# Mutating a nanobody against a KOW domain-containing protein

The target is a eukaryotic KOW domain-containing protein: MTKVNQSLHSSRRKSRKAHFSAPSSVRRTIMSAPLSKELREKYNVRSIPIRKDDEVTVVRGSNKGREGKVTSVYRLKYVIHIERVAKEKSNGQSVPIGVHPSKVVITKLKLDKDRENILERIKTGRENAAKKE

The starting nanobody, numbered sequentially along its chain: QVQLVESGGGLVQAGGSLRLSCAASGYTSSILIIGWFRQAPGKEREGVAAMFIFFGLPLYADSVKGRFTISRDKGKNTVYLQMDSLKPEDTATYYCAALTERPGDGPEMQWGQGTQVTVSS

In silico complex, binder last:
């Protein structure tokens, strides 16, 4: 396939189109995945925005049962790439398969200070909701 | 593809309640996530509440946790947003939205037309 000239209509027009059709805050919301039962009990959190280096298991679709570490998060395309979840091309080269986070369960969280703050905010919000009658 | 029709918006006093409905029709088996987003004048559209269809798990924005509840009518392809303890800051156009994925296509957002919610002080 001939490479399309980027200056003609690629990055700039794509950026404007993505802004109007799916703002970044919307994309962040829908790029969440449920936590495993163990993680839900440990953190009192049911789901979290998926992040690179989280470990996941695919539980729906043609790749069901496959596991691996998230290698890339593509918010504009609404997919993630998962280590060892790939398709072999006829030339023998592996091409990652895109999977939406709603088809996976997070089995191990990549933790850092920012992630722990996010978990605490989600936990506090759930505790407030549980108190409501 | 998928059609989303919202209803239930209106004018309400602060502290009051409203219940929004979203009826989904068409190729509804393609829906991965369905939920509610809102947009106030001059602001970006933001997520309010959503539900993973496969897991039946809700998601909520921090600003609405404890006040809003998303629910789904099994078999009717209808999603509800119960909004309690409404504040003037909740004034916005509320959109039902679904992330859909058909065989051979990547995931794609589908949007309803929106319903206005106005909360007066």
């Amino acid at each position: 396939m001939t490479k399309v000239n980027q200056s003609l209509h690629s990055s700039r027009r794509k950026s404007r189109k993505a802004h109007f059709s799916a703002p970044s805050s919307v994309r962040r919301t829908i790029m969440s995945a449920p936590l495993s039962k163990e993680l839900r009990e440990k953190y009192n959190v049911r789901s979290i925005p998926i992040r690179k280096d989280d470990e996941v298991t695919v539980v729906r679709g043609s790749n069901k049962g496959r596991e691996g570490k998230v290698t890339s998060v593509y918010r504009l395309k609404y997919v993630i790439h998962i280590e060892r979840v790939a398709k072999e091309k006829s030339n023998g080269q592996s091409v990652p398969i895109g999977v939406h986070p709603s088809k996976v369960v997070i089995t191990k969280l990549k933790l850092d200070k920012d992630r722990e703050n996010i978990l605490e905010r989600i936990k506090t919000g759930r505790e407030n909701a549980a108190k409501k009658e | 593809q998928v059609q989303l029709v919202e209803s239930g918006g209106g004018l309400v006093q602060a502290g009051g309640s409203l219940r929004l409905s979203c009826a989904a029709s068409g190729y509804t088996s393609s829906i991965l996530i369905i939920g509610w987003f809102r947009q106030a004048p001059g602001k970006e559209r933001e997520g309010v509440a959503a539900m993973f269809i496969f897991f039946g798990l809700p998601l909520y924005a921090d600003s609405v946790k404890g006040r809003f509840t998303i629910s789904r009518d099994k078999g009717k392809n209808t999603v509800y947003l119960q909004m309690d303890s409404l504040k003037p800051e909740d004034t916005a156009t509320y959109y039902c939205a679904a992330l859909t994925e058909r065989p051979g296509d990547g995931p794609e957002m589908q949007w309803g037309q929106g319903t206005q919610v106005t909360v007066s002080s």

All structures and binding effects here are computed predictions, and none is an experimental measurement.

1. I33W changes a CDR1 residue that rests against the target's I30 and H100. Would this mutant bind more weakly than the starting design, or more strongly? More weakly, the model predicts. It finds no reliable placement for the mutant, so the new contacts are unknown, but tryptophan may be too bulky for this spot. The start remains the working design.

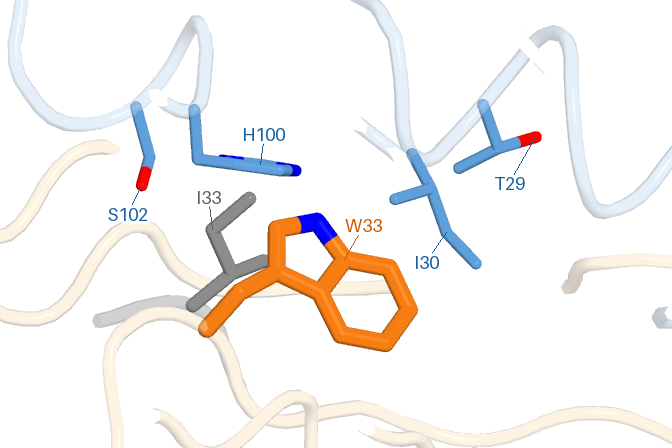
I33W beside target T29, I30, H100 and S102, with the old side chain gray, the new one orange and the target's residues blue. Each close-up shows one of several predicted models, with close polar atoms joined by dashes; a bond that most other predictions lack is treated as absent in the text.

2. I33V/L57F/L99P alters I33 again, along with L57 in CDR2, which touches target R46, and L99 in CDR3, which touches target Y78 and H100. Does predicted binding drop? Yes, sharply, and the mutant is discarded. No dependable complex emerges. Proline could distort CDR3, but any of the mutations might be responsible.

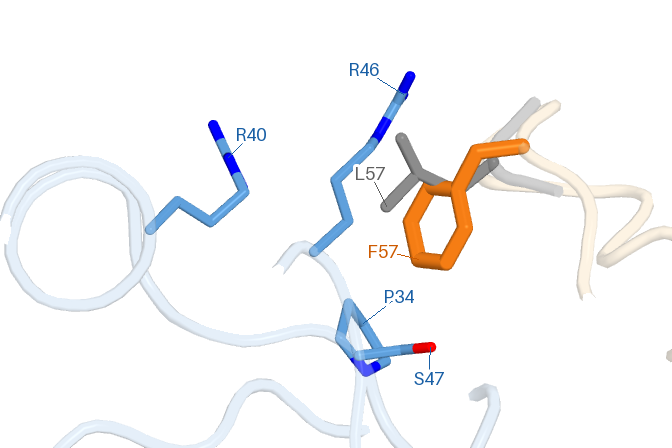
L57F with target P34, R40, R46 and S47.

3. M109F replaces a CDR3 methionine lying against the target's I30 and Y78. Do we lose affinity? No, we are predicted to gain it. F109 keeps both partners and reaches target A22, and a rigid ring probably fills this hydrophobic patch better than a flexible chain. The nanobody also repositions: its F37 meets target A22, while its F55 trades target V59 and V105 for S102. This becomes the working design.

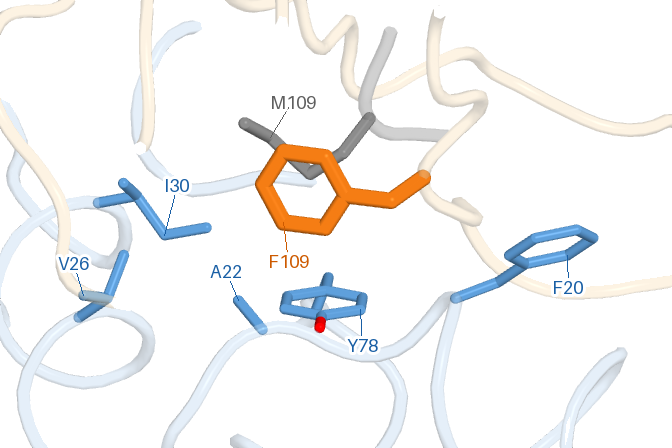
M109F among target F20, A22, V26, I30 and Y78.

4. In I34M/F55S/G106V, only F55 in CDR2 starts with steady contacts, to target P34 and S102. Is the mutant weaker than the working design, or stronger? Much weaker in the model, so it is set aside. S55 lets go of the target, M34 stays out of contact and V106 meets target K77. Losing the ring could matter, as could disturbing the nanobody's core at 34 or stiffening CDR3 at 106, and the effects cannot be separated.

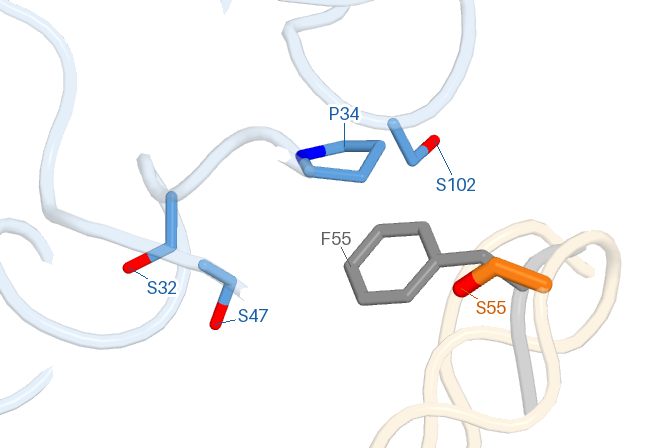
F55S near target S32, P34, S47 and S102.

5. F52L/F54L/P107L puts leucine at three contact positions. In CDR2, F52 touches target I30, S32 and S102, and F54 touches target R60 and K103. In CDR3, P107 sits against target Y78 and V79. Does binding fall? Yes, steeply by prediction, and the model cannot settle on a complex. Leucine offers neither an aromatic face nor proline's backbone constraint, and either loss might count. The working design stands.

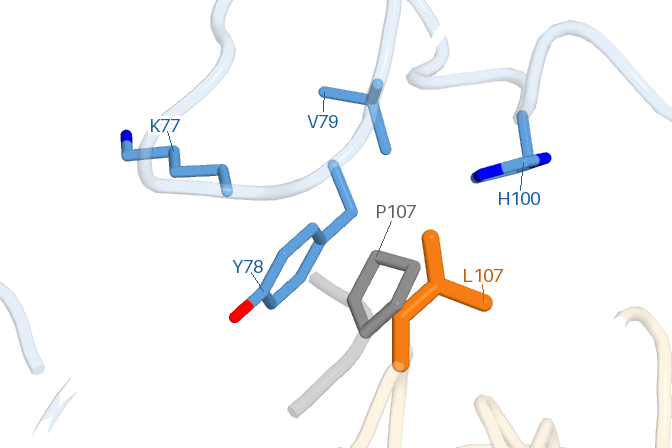
P107L beside target K77, Y78, V79 and H100.

6. F52M/F55S/L57I reworks CDR2, where F52 contacts target I30, S32 and S102, F55 contacts target P34 and S102, and L57 contacts target R46. Does it cost affinity? No, computed affinity rises, and all three mutations join the working design. In an adjusted orientation, M52 meets target S32, P34 and S102, I57 spans P34, R46 and S47, and S55 only grazes the surface. M52 and I57 seem to take over covering P34, which may make the ring at 55 dispensable here.

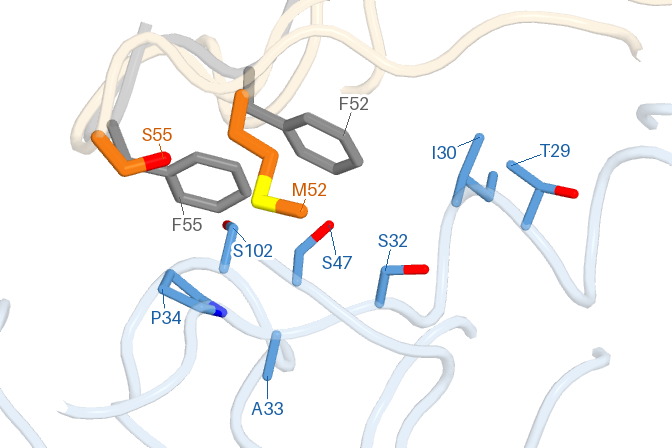
F52M and F55S with target T29, I30, S32, A33, P34, S47 and S102.

7. L59V/L99S shrinks L59 in CDR2, which touches target T29, and L99, which touches target Y78 and H100. Would binding be weaker or stronger? Weaker, most likely, so neither is kept. V59 moves to target S32, and S99 hydrogen-bonds to H100 but gives up Y78. As the nanobody shifts, its I33 loses H100 too. The hydrogen bond may be poor payment for leucine's nonpolar contact, though V59 could share the blame.

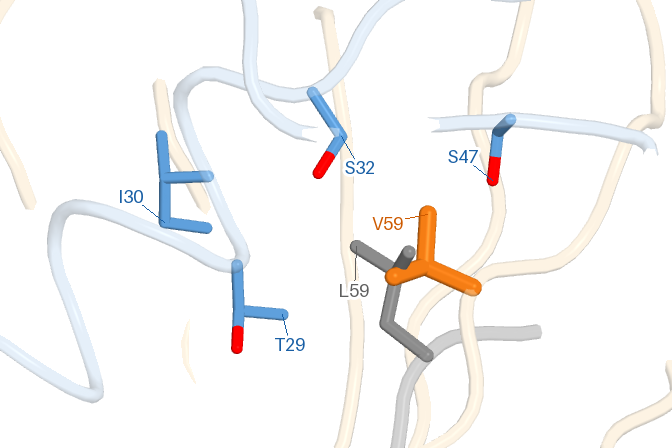
L59V near target T29, I30, S32 and S47.

8. F109Y adds a hydroxyl to the ring that lies against target A22, I30 and Y78. Does modelled binding drop? Yes, by a wide margin, and F109 stays. Tyrosine touches the same residues, so the contacts alone do not explain the loss. Plausibly the hydroxyl is crowded, or buried without a hydrogen-bond partner.

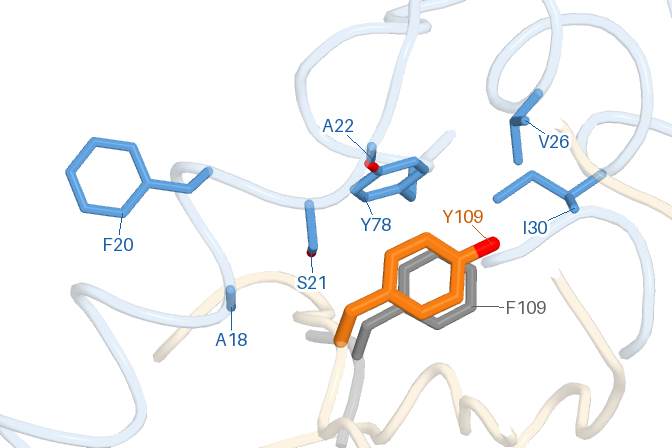
F109Y among target A18, F20, S21, A22, V26, I30 and Y78.

9. G104E places a negative charge at a CDR3 position with no lasting target contact. Do we lose affinity? No, predicted affinity is about the same. The nanobody moves, but E104 finds no steady partner either, and probably faces solvent. The working design keeps its glycine.

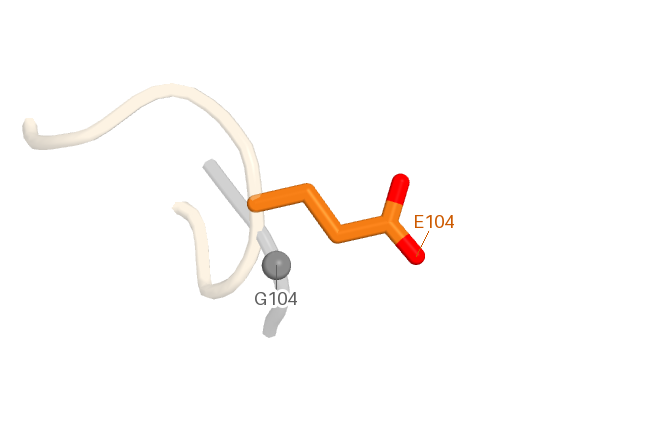
G104E, with no target residue close enough to draw.

10. L59A/R102Y changes L59, which touches target T29, and R102 in CDR3, which has no steady contact. Weaker than the working design, or stronger? Stronger, the model predicts, and both mutations are carried forward. A59 meets target S25 and T29, and the nanobody resettles so that its I33 and M52 also reach T29, while its F37 leaves target A22 and V26. Alanine may let that target helix sit closer. Y102 makes no steady contact but removes a positive charge near a basic target, so either mutation could be helping.

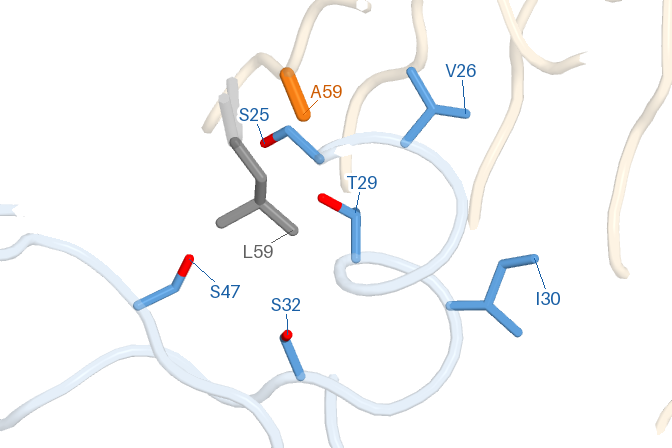
L59A with target S25, V26, T29, I30, S32 and S47.

11. L32D/L99I/P107M alters L32 in CDR1, which touches target H100 and K103, together with L99 and P107, which contact target Y78 alongside H100 and V79 respectively. Does binding drop? Yes, the predicted fall is large, with no trustworthy complex, and the mutant is rejected. Aspartate might pair with a lysine, but it sacrifices leucine's nonpolar surface, and the CDR3 changes could equally spoil the fit.

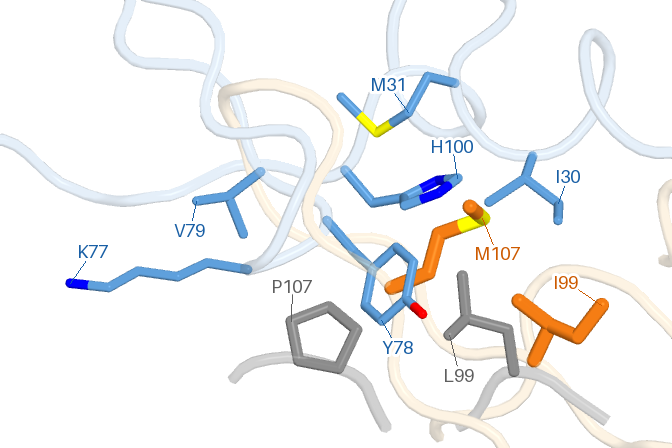
P107M and L99I, laid onto the earlier design's pose, with target I30, M31, K77, Y78, V79 and H100.

12. F54Y adds a hydroxyl to the CDR2 ring that lies against target R60 and K103. Does it cost affinity? Yes, a great deal in the model, so F54 stays. No convincing placement is found, leaving the cause uncertain. Phenylalanine may fit the long stems of those basic side chains with no room to spare.

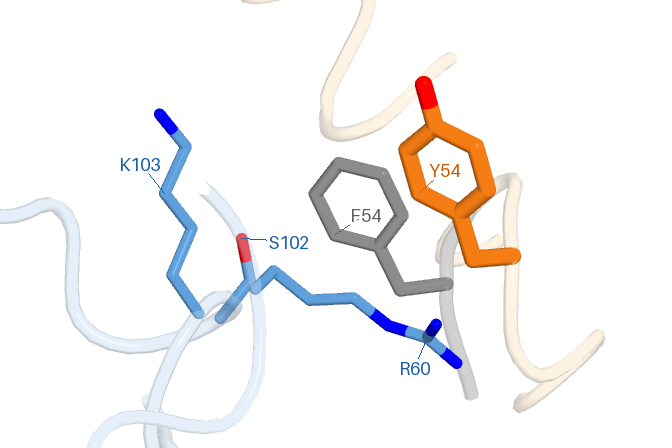
F54Y, laid onto the earlier design's pose, with target R60, S102 and K103.

13. A50Y/M52H/P107L changes A50 in CDR2, which just brushes target V26, M52, which covers target T29, S32, A33 and P34, and P107, next to target Y78 and V79. Would this be weaker or stronger? Far weaker, most likely, and it is dropped. Y50 meets target T29 and I30, and L107 adds target H100, but H52 swaps methionine's partners for target S102. The nanobody is displaced and its I33 loses T29. The large tyrosine may wedge the surfaces apart, or histidine may suit the strand poorly.

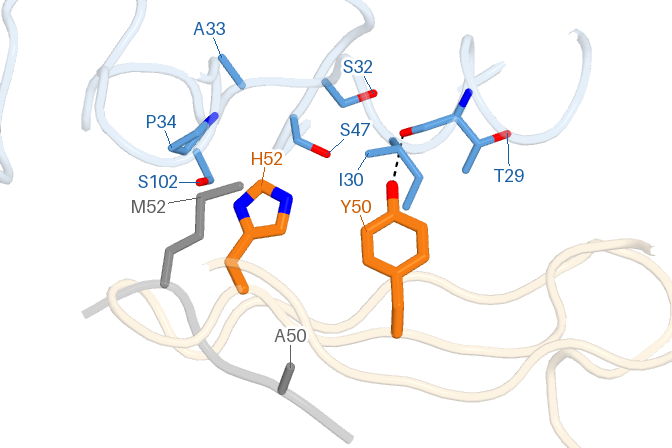
M52H and A50Y with target T29, I30, S32, A33, P34, S47 and S102.

14. I57L restores the original residue where isoleucine touches target P34, R46 and S47. Does predicted binding drop? Yes, so I57 stays. Leucine keeps only R46, and the nanobody's M52 also loses target P34. Isoleucine branches closer to the backbone, which probably suits this surface, and the result suggests it contributed to mutant 6's gain.

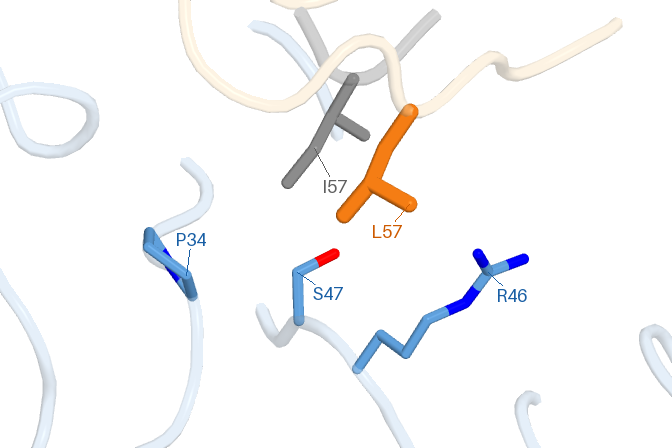
I57L beside target P34, R46 and S47.

15. L99Y enlarges the leucine that sits against target Y78 and H100. Do we lose affinity? Yes, computed affinity falls heavily, and L99 is retained. The model cannot place the mutant reliably. Given that mutants with proline, serine or isoleucine here also fared worse, the site probably wants leucine's particular size and shape.

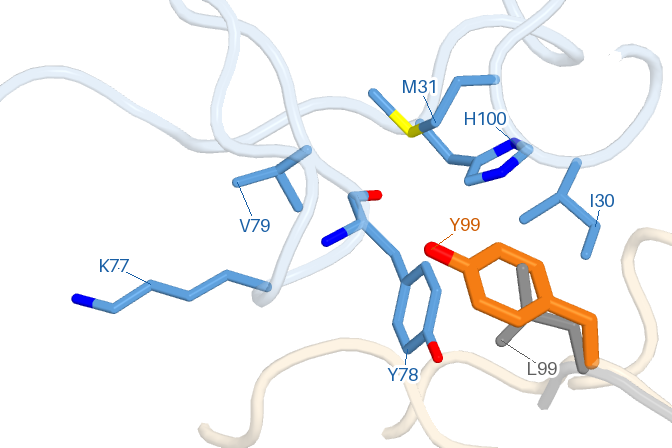
L99Y, laid onto the earlier design's pose, with target I30, M31, K77, Y78, V79 and H100.

16. L32E/F54W/A59T changes L32, against target H100 and K103, F54, against target R60 and K103, and A59, against target S25 and T29. Is the mutant weaker or stronger? Much weaker by prediction, with no credible complex, and it is not kept. A charge at 32 or extra bulk at 54 or 59 could each be at fault.

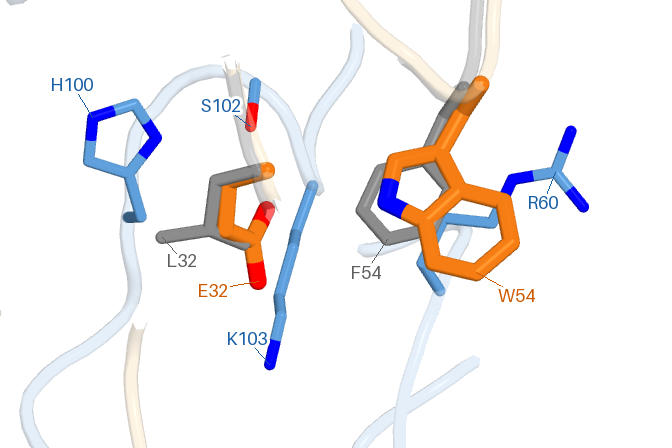
L32E and F54W, laid onto the earlier design's pose, with target R60, H100, S102 and K103.

The best design is mutant 10, which carries F52M/F55S/L57I/L59A/R102Y/M109F. It has a confidently modelled interface and is predicted to bind far better than the start: QVQLVESGGGLVQAGGSLRLSCAASGYTSSILIIGWFRQAPGKEREGVAAMMIFSGIPAYADSVKGRFTISRDKGKNTVYLQMDSLKPEDTATYYCAALTEYPGDGPEFQWGQGTQVTVSS

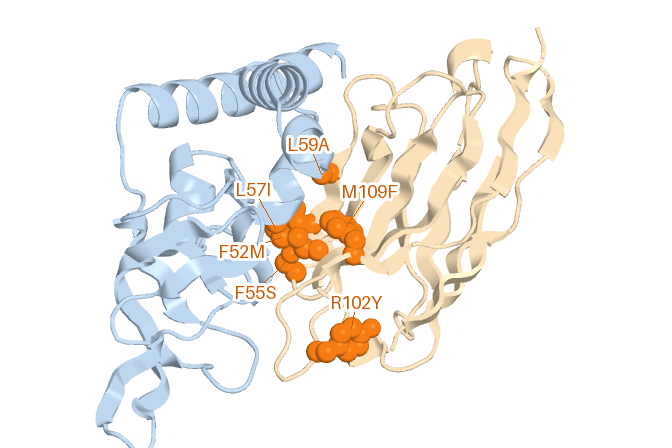
The final complex, with the target pale blue, the nanobody pale orange and side chains that differ from the start as orange spheres.

For this target, the predictions favor closely fitted, mostly nonpolar side chains. In CDR3, that means F109 against target I30 and Y78, L99 against Y78 and H100, and P107 against Y78 and V79. The nanobody's E101, never varied, adds a salt bridge to target K103. In CDR1, L32 and I33 cover target H100, with I33 also reaching T29 and I30. In CDR2, the model favors phenylalanine at 54 against target R60 and K103, and branched isoleucine at 57 against P34, R46 and S47. Flexible M52 along the target strand and small A59 against the helix also appear to fit, though each arrived with other mutations.

The predictions argue against larger aromatics at nanobody positions 33 and 99, and against even an added hydroxyl at 54 or 109. Mutants with an acid at 32 or a replacement for P107 also fared badly, although those changes were never tested alone.